Engineer: The target is a MarR family transcriptional regulator from Bradyrhizobium.

Target sequence: MPPVGYKTLLSDETVQAAKALRLALEPFVKENPTIPVSYIISFLAVAEKEGMPVSTYANEVGIVKAVMTRHLLDLGERDRRGNEGMKLVERKQDRQDLRIIRTFISEKGAALMSKVRHAWENGVRMASVNDVNCMGQQLSWRAEKLND

Starting minibinder: GEDDEKLPGEAFPTAGELRALAREMADMAAENNSYDPEHLVQAFLNEYEGDEYAEEYARIFERFAREELRKRQQ

The predicted pose of the binder on its target:
Amino acid sequence: MPPVGYKTLLSDETVQAAKALRLALEPFVKENPTIPVSYIISFLAVAEKEGMPVSTYANEVGIVKAVMTRHLLDLGERDRRGNEGMKLVERKQDRQDLRIIRTFISEKGAALMSKVRHAWENGVRMASVNDVNCMGQQLSWRAEKLND
Amino acid sequence: GEDDEKLPGEAFPTAGELRALAREMADMAAENNSYDPEHLVQAFLNEYEGDEYAEEYARIFERFAREELRKRQQ
Repeated sequence: MPPVGYKTLLSDETVQAAKALRLALEPFVKENPTIPVSYIISFLAVAEKEGMPVSTYANEVGIVKAVMTRHLLDLGERDRRGNEGMKLVERKQDRQDLRIIRTFISEKGAALMSKVRHAWENGVRMASVNDVNCMGQQLSWRAEKLND
Repeated sequence: GEDDEKLPGEAFPTAGELRALAREMADMAAENNSYDPEHLVQAFLNEYEGDEYAEEYARIFERFAREELRKRQQ
């Protein structure tokens, strides 16, 4: 409920989208509380198209290859200091050209993406339910509200 | 120490970070039963193309890559 006497700018649909996105990002934050947004974007680019060389992801995201390489290292087995990385992706040499490194989603990364997907889908579903309830079906929504 | 030596640019603040990369790439190569440092140097250059300091980094990386590959051949 907005404060009495104040106008708020976002529609209910937009507010629900904000909640869905926040919930979808929580698995990344739990993995690394200070994770940069750029790392999340880079990880998602790999998830969209596994097994590509770094140039593919750098072009997709719009950053130089050296920066993308840094992101993929930190997301992988070992960070740039040689310590344990986030282990969300795996870097492997191309078996037919050992001068090419390709990036794949790790088992841990796949589990994380499953959590992200389910959180996003639940947030979208909640937005649809709220839209239906805006039509004055007040008696039926009380039971749902108590269960939230 | 040598690993604490600062390098130009942002990609590798210290030599130790290039050594860490060399270790990772040597592990990948060993998994493919490959111990040719030229493959690793070329992979490095391919991945850092466009970085102002890529050639300087590559020279340092090559020294570390040769060391790390030798360790895994023993």

Analyst: Every structure and every effect on binding discussed here comes from computation, not from experiment.

Engineer: The first step is Ala20→Leu + Glu47→Ser in the binder. Is that better, worse or a tie?

Analyst: Worse, by prediction, and the variant cannot be placed reliably on the target. In the starting design, Ala20 of the first helix rests against target Arg81. Glu47, in the second helix, lies against target Val54, Thr69 and Ile101, hydrogen-bonds to Thr69 through the backbone and forms a salt bridge with Arg91. Serine lacks that reach and charge, while leucine adds bulk, so either replacement could be responsible. The starting design remains the running best.

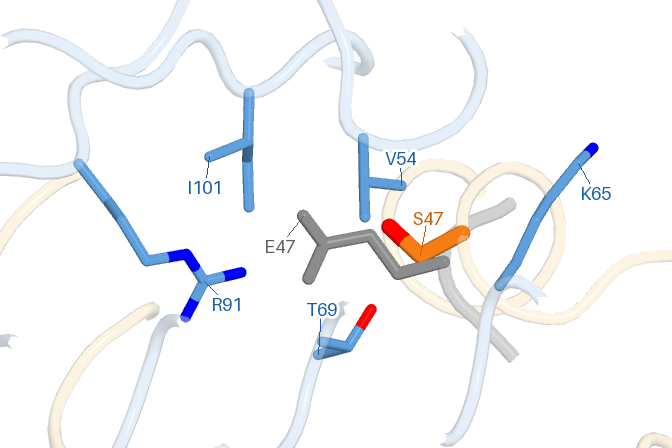
Glu47→Ser near target Val54, Lys65, Thr69, Arg91 and Ile101, with the old side chain gray, the new one orange and target residues blue. The close-ups each come from a single predicted structure, whose polar contacts are dashed; only those that persist from model to model count as bonds in the text.

Engineer: How does Met25→Phe compare with the running best?

Analyst: It probably outperforms it by a wide margin. Met25, in the first helix, leans on target Ile101, whereas phenylalanine only grazes Ile101 and Arg91. The new contacts come elsewhere: binder Glu10 meets target Val64, the backbone of binder Ala11 hydrogen-bonds to target Arg70, and binder Glu47 gains a hydrogen bond to target Thr69. The rigid ring may help by settling how the binder sits. Phe25 is carried forward.

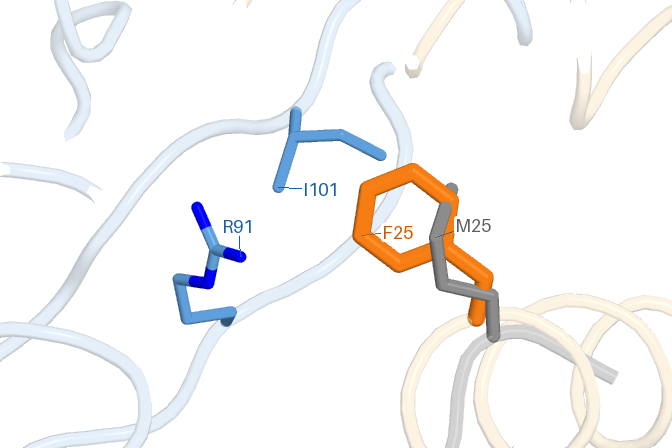
Met25→Phe beside target Arg91 and Ile101.

Engineer: True or false: Ala20→Leu, now on its own, would boost affinity.

Analyst: False; predicted affinity falls sharply. Ala20 now sits against target Arg80, and leucine keeps that contact and adds Gly82. Binder Phe25 also closes on target Ile101. But binder Glu10 leaves target Val64, binder Leu21 leaves target Thr69, and binder Asn46 loses its backbone hydrogen bond to target Lys65. Extra bulk against this target loop seems to disturb the fit elsewhere.

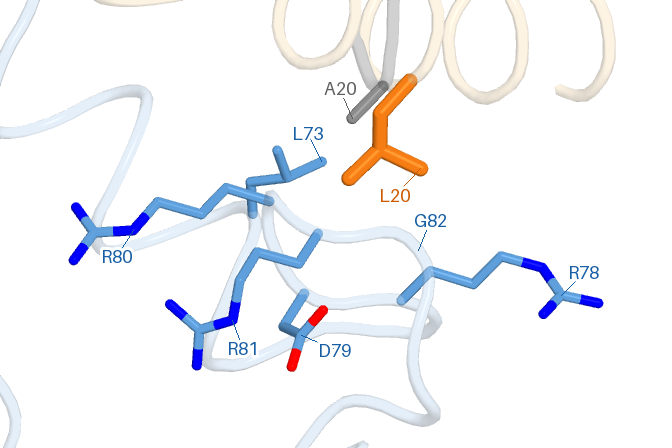
Ala20→Leu beside target Leu73 and the stretch from Arg78 to Gly82.

Engineer: Is Glu24→Ile favourable or unfavourable for binding?

Analyst: Strongly unfavourable in the prediction, with no dependable bound arrangement. Glu24, in the first helix, touches target Leu73 and forms a salt bridge with target Arg91. Isoleucine could suit Leu73 in principle, but it offers the arginine no opposite charge, which may be the problem.

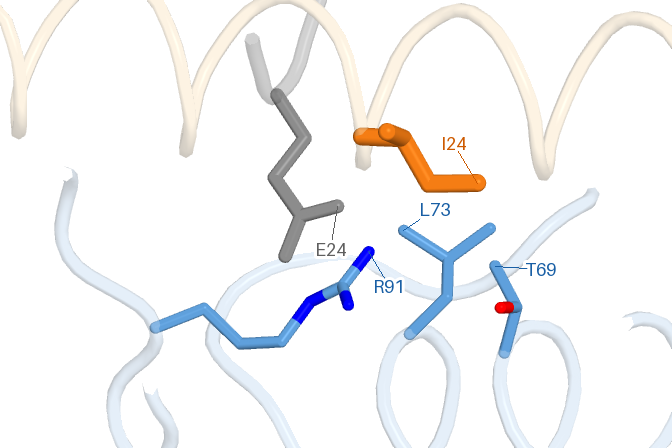
Glu24→Ile overlaid on the earlier pose, near target Thr69, Leu73 and Arg91.

Engineer: True or false: Glu17→Phe would cost the binder some of its binding.

Analyst: True, much of the predicted binding is lost, and the binder's position becomes uncertain. Glu17, also in the first helix, lies against target Arg70 and Arg80 and makes a salt bridge with Arg70. Aromatic rings can stack against arginine, but this positive patch appears to prefer a flexible acid.

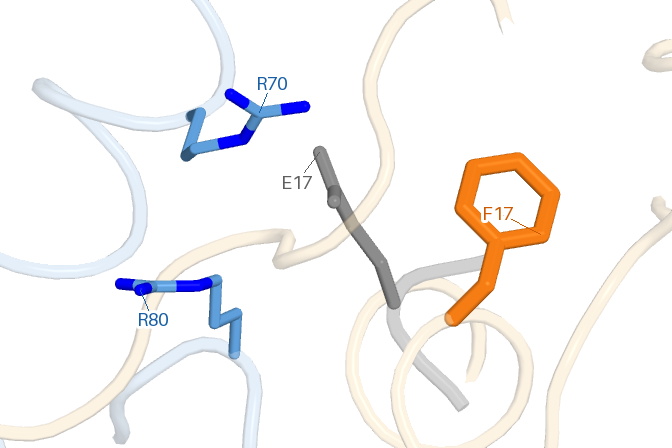
Glu17→Phe overlaid on the earlier pose, near target Arg70 and Arg80.

Engineer: Would you tag Met28→Gln as better, worse or a tie?

Analyst: Far worse, as modelled, and no convincing complex emerges. Met28 reaches from the first helix across the target's strands, touching Arg91, Lys92, Gln93 and Ile101. Glutamine is similar in length but ends in a polar amide, which is probably costly to bury against Ile101 and the carbon portions of its neighbours.

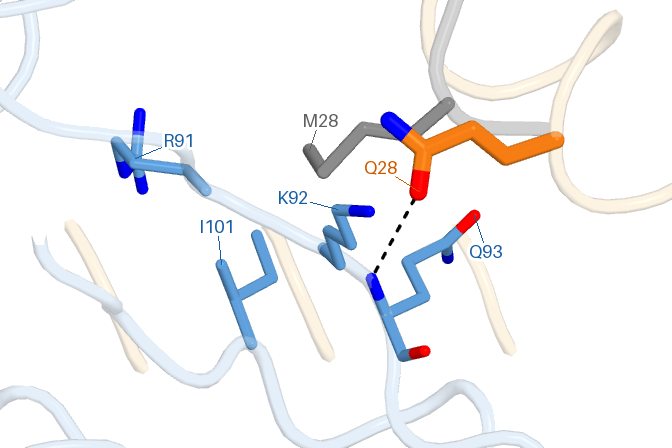
Met28→Gln among target Arg91, Lys92, Gln93 and Ile101.

Engineer: How does Ala29→Ser fare against the running best?

Analyst: It probably underperforms it badly. Ala29, in the first helix, only brushes target Gln93, while Ser29 makes a backbone hydrogen bond to it. Binder Phe25 also settles against target Ile101, and binder Glu17 trades its salt bridge with target Arg70 for one with Arg81. Meanwhile binder Ala11 loses its hydrogen bond to Arg70, and binder Glu10 leaves target Val64. Those losses may outweigh the gains, and serine is also less suited to a helix than alanine.

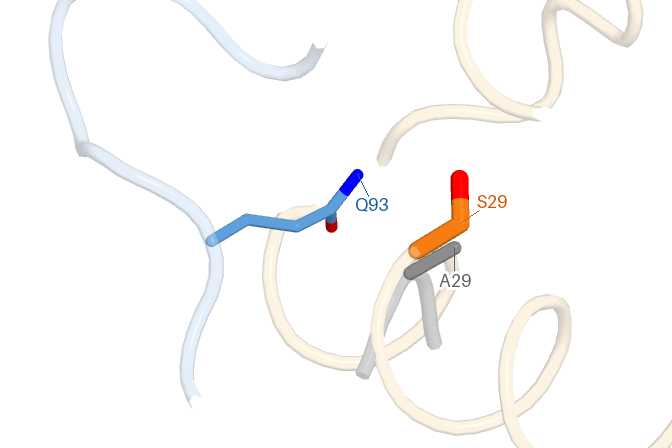
Ala29→Ser beside target Gln93.

Engineer: Would Met28→Phe raise affinity?

Analyst: No; computed affinity drops steeply, and the binder finds no trustworthy placement. Phenylalanine preserves the nonpolar character that methionine presents to target Ile101 and the stretch from Arg91 to Gln93, but it is broad and stiff. Taken with the glutamine result, this suggests that shape matters here as well as greasiness.

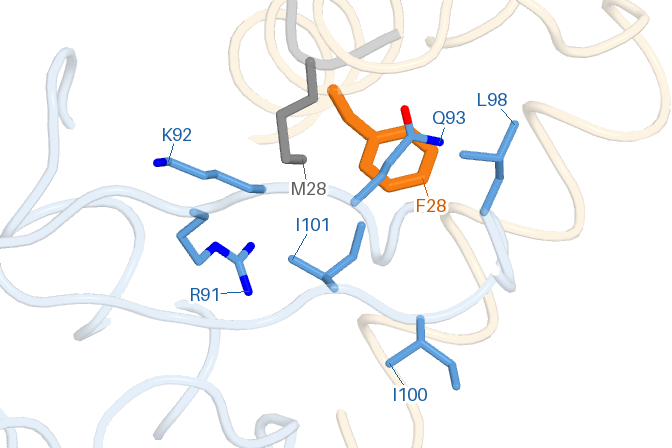
Met28→Phe overlaid on the earlier pose, near target Arg91, Lys92, Gln93, Leu98, Ile100 and Ile101.

Engineer: Is His39→Leu favourable or unfavourable?

Analyst: Favourable, the prediction says. His39, in the second helix, touches target Leu98. Leucine keeps that contact and extends it to target Arg99 in the same loop. A nonpolar side chain is plausibly a better partner than a polar ring for both Leu98 and the arginine's carbon chain. The running best now carries Phe25 and Leu39.

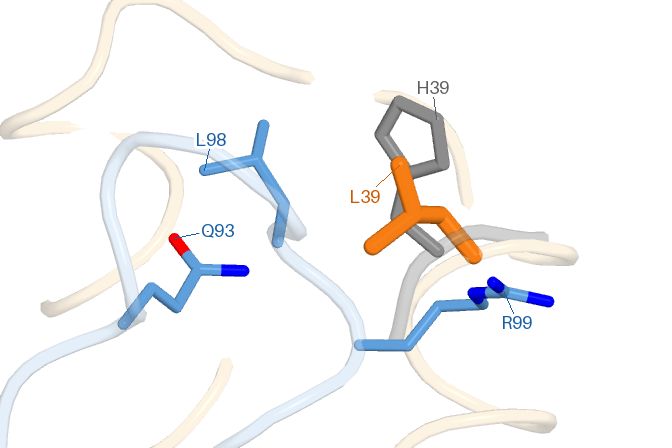
His39→Leu near target Gln93, Leu98 and Arg99.

Engineer: Would Pro13→Glu + Glu24→Tyr cost any binding?

Analyst: Yes, a large loss is expected, and the docking becomes unreliable. Pro13, in the loop before the first helix, has only a glancing contact with target Arg70. Glu24 has its contact with target Leu73 and its salt bridge with Arg91, which tyrosine cannot reproduce. That echoes the isoleucine result, though the two replacements cannot be separated here.

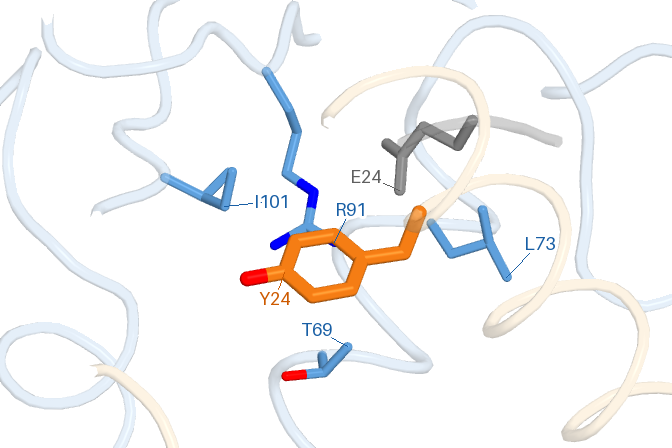
Glu24→Tyr overlaid on the earlier pose, near target Thr69, Leu73, Arg91 and Ile101.

Engineer: Better, worse or a tie for Ala20→Gln?

Analyst: Much worse, by prediction. Like leucine, glutamine keeps alanine's contact with target Arg80 and reaches Gly82. Again binder Leu21 comes off target Thr69, although binder Tyr48 now touches that residue. A polar and a nonpolar replacement behave alike, which points to size as the difficulty.

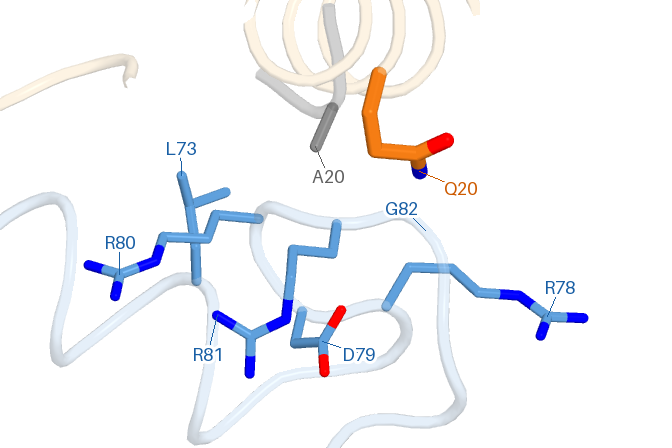
Ala20→Gln beside target Leu73 and the stretch from Arg78 to Gly82.

Engineer: Where does Ala11→Asp + Met28→Leu stand relative to the running best?

Analyst: Probably far below it, without a well-defined bound position. Ala11, in the opening loop, hydrogen-bonds to target Arg70 through its backbone, so that bond needs no acidic side chain. Leucine is shorter and more branched than Met28 and may fail to span target Arg91, Lys92, Gln93 and Ile101. That would fit the other results at position 28, but Asp11 could contribute too.

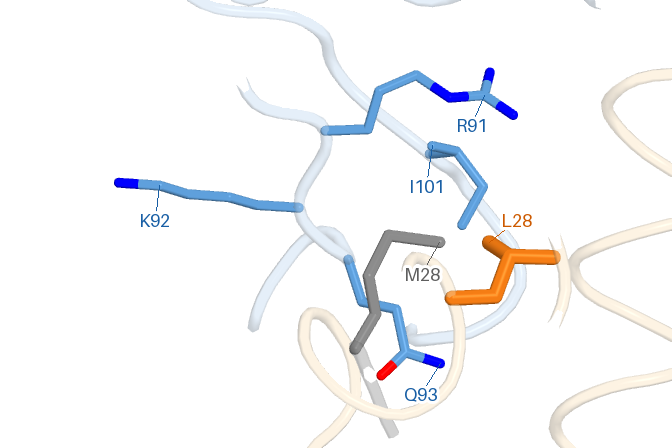
Met28→Leu overlaid on the earlier pose, among target Arg91, Lys92, Gln93 and Ile101.

Engineer: True or false: Pro13→Glu + Ala30→Glu would strengthen binding.

Analyst: False; modelled binding weakens greatly, and the complex is left unresolved. Pro13 just skims target Arg70, and Ala30, in the first helix, has no consistent target contact, so the contacts do not explain this. Both variants containing Glu13 fare poorly, but neither tests it alone.

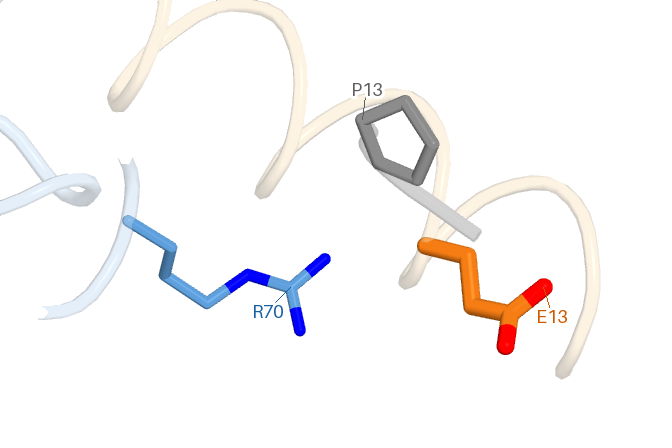
Pro13→Glu overlaid on the earlier pose, near target Arg70.

Engineer: Does Glu24→Leu help or hurt?

Analyst: It is predicted to hurt severely, again leaving no credible placement. Leucine suits a helix better than isoleucine does, yet it fares no better as a substitute for the glutamate beside target Leu73 and Arg91. Every replacement tried here removes the negative charge, so losing the pairing with Arg91 is a likely common cause.

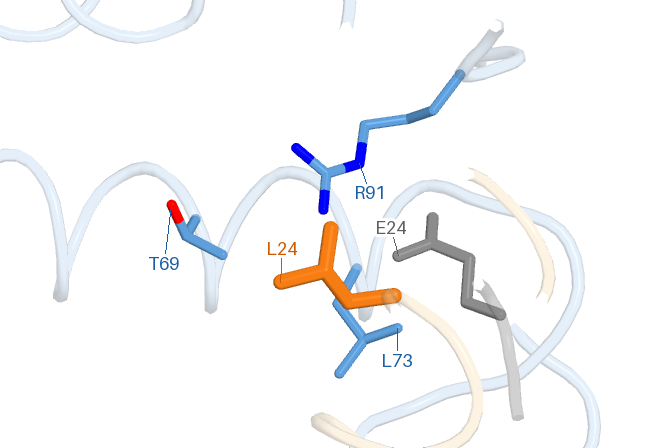
Glu24→Leu overlaid on the earlier pose, near target Thr69, Leu73 and Arg91.

Engineer: True or false: Pro8→Ser would give up some binding.

Analyst: True, some predicted binding is lost. Neither proline nor serine makes a lasting target contact from this spot in the opening loop, although binder Leu21 loses touch with target Thr69. Proline may usefully stiffen the loop, but the contacts offer no direct explanation.

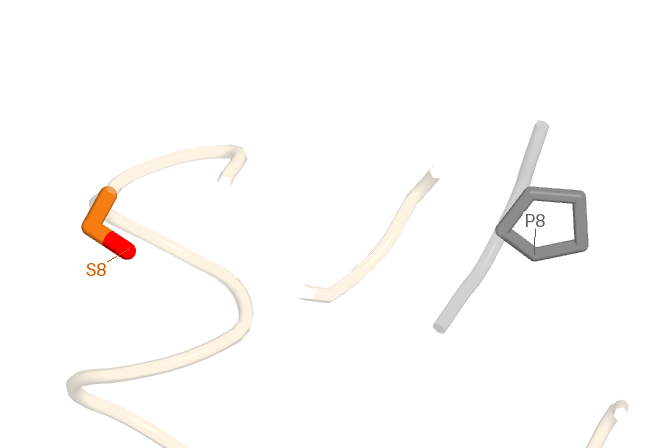
Pro8→Ser with the old binder overlaid on the new pose, and no target residue close enough to be drawn.

Engineer: Which tag fits Glu49→Asp: better, worse or tie?

Analyst: Worse, and by a large predicted margin. Glu49, in the loop after the second helix, forms a salt bridge with target Lys65, and aspartate keeps it. Elsewhere, binder Glu17 and Ala20 move against target Arg81, and binder Glu10 gains a backbone hydrogen bond to target Arg70. However, binder Ala20, Leu21 and Glu24 leave target Arg80, Thr69 and Leu73, respectively. Holding the bridge with a shorter side chain may pull the binder out of register.

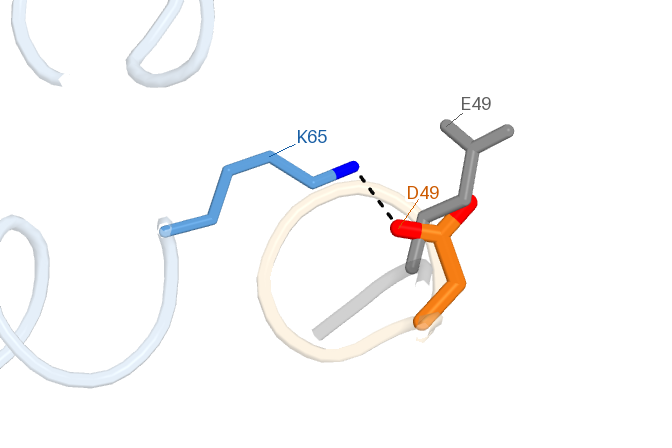
Glu49→Asp beside target Lys65.

Engineer: And how does Glu49→Met compare with the running best?

Analyst: It probably falls well short. Methionine has the length but no charge, so the salt bridge with target Lys65 gives way to a backbone hydrogen bond. New contacts from binder Ala20 to target Arg81 and from binder Tyr48 to target Thr69 do not make up for it. Position 49 seems to need both glutamate's charge and its reach.

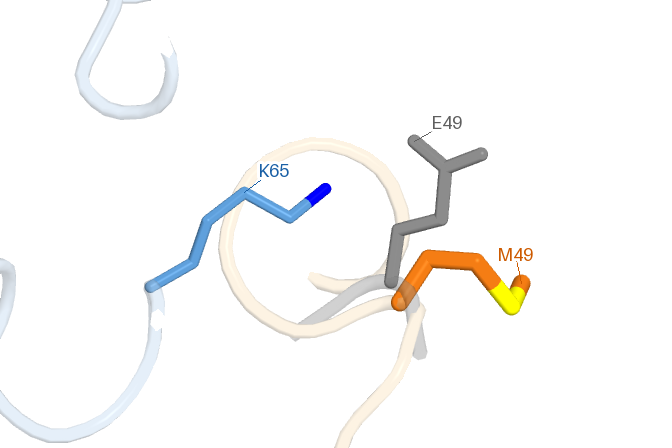
Glu49→Met beside target Lys65.

Engineer: Would Glu17→Gly boost affinity?

Analyst: No; expected affinity goes down heavily, and the binder shifts on the target. In the running best, Glu17 forms salt bridges with target Arg70 and Arg80, whereas glycine makes only faint contact from target Asp79 to Gly82. Binder Ala11 loses its hydrogen bond to Arg70, and binder Ala20 and Leu21 part from target Arg80 and Thr69. As with phenylalanine, the missing acid is a plausible cause, and glycine may also loosen the helix.

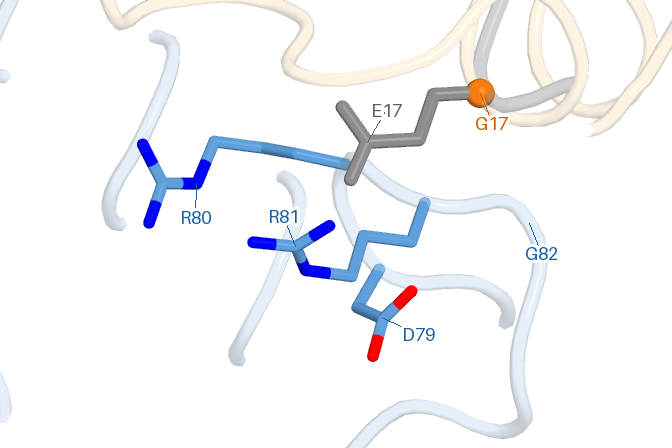
Glu17→Gly with the old binder overlaid on the new pose, near target Asp79, Arg80, Arg81 and Gly82.

Engineer: Is Pro13→Ser + Tyr48→Phe favourable or unfavourable?

Analyst: Favourable, according to the prediction. Ser13 gives up proline's slight contact with target Arg70, and binder Glu17 loses its salt bridge to that arginine. At the end of the second helix, Tyr48 lies against target Ala66, while Phe48 lies against Thr69 instead. Without its hydroxyl, the ring may sit more comfortably on that target helix, but neither replacement is tested alone. Both are carried forward.

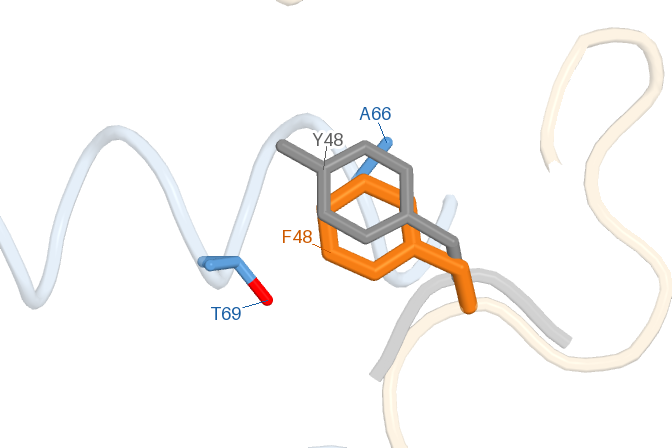
Tyr48→Phe near target Ala66 and Thr69.

Engineer: Which design is the best overall?

Analyst: The one carrying Pro13→Ser + Met25→Phe + His39→Leu + Tyr48→Phe. It is predicted to bind far better than the starting design, and its interface is modelled with confidence.

Final sequence: GEDDEKLPGEAFSTAGELRALAREFADMAAENNSYDPELLVQAFLNEFEGDEYAEEYARIFERFAREELRKRQQ

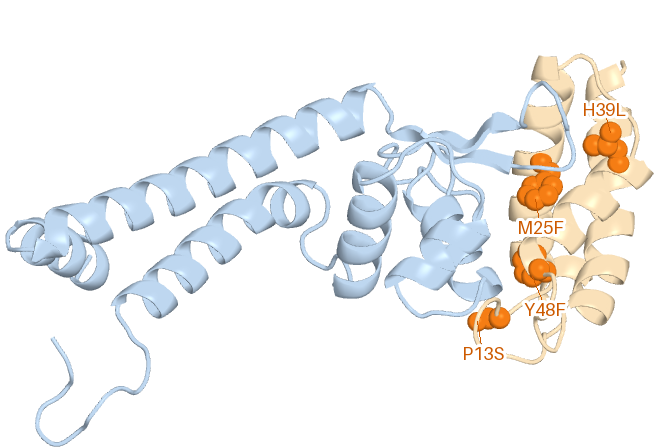
The whole final complex, with the target pale blue, the binder pale orange and the side chains that differ from the start as orange spheres.

Engineer: So what does this target want from a binder?

Analyst: The predictions favour nonpolar side chains of the right shape on its strands and the adjoining loop. That means binder Phe25 against target Ile101, a flexible Met28 across target Lys92, Gln93 and Ile101, and Leu39 against target Leu98 and Arg99. On the target's helix, binder Leu21 meets Leu73 and binder Phe48 meets Thr69, though Phe48 is supported only together with Ser13.

Polar contacts complete the interface. Binder Asn32 and the backbone of binder Ala29 hydrogen-bond to target Gln93. Binder Glu47 hydrogen-bonds to target Thr69 and forms a salt bridge with Arg91. The predictions also favour keeping glutamate at binder positions 17, 24 and 49, near the target's arginines and Lys65, even though their earlier salt bridges are not steady features of the final model.

They disfavour removing those acids, shortening Glu49, enlarging Ala20, putting a polar or aromatic side chain at position 28, and placing serine at position 8 or 29. An added local contact is not enough here, since several replacements gain one while the interface gives way elsewhere.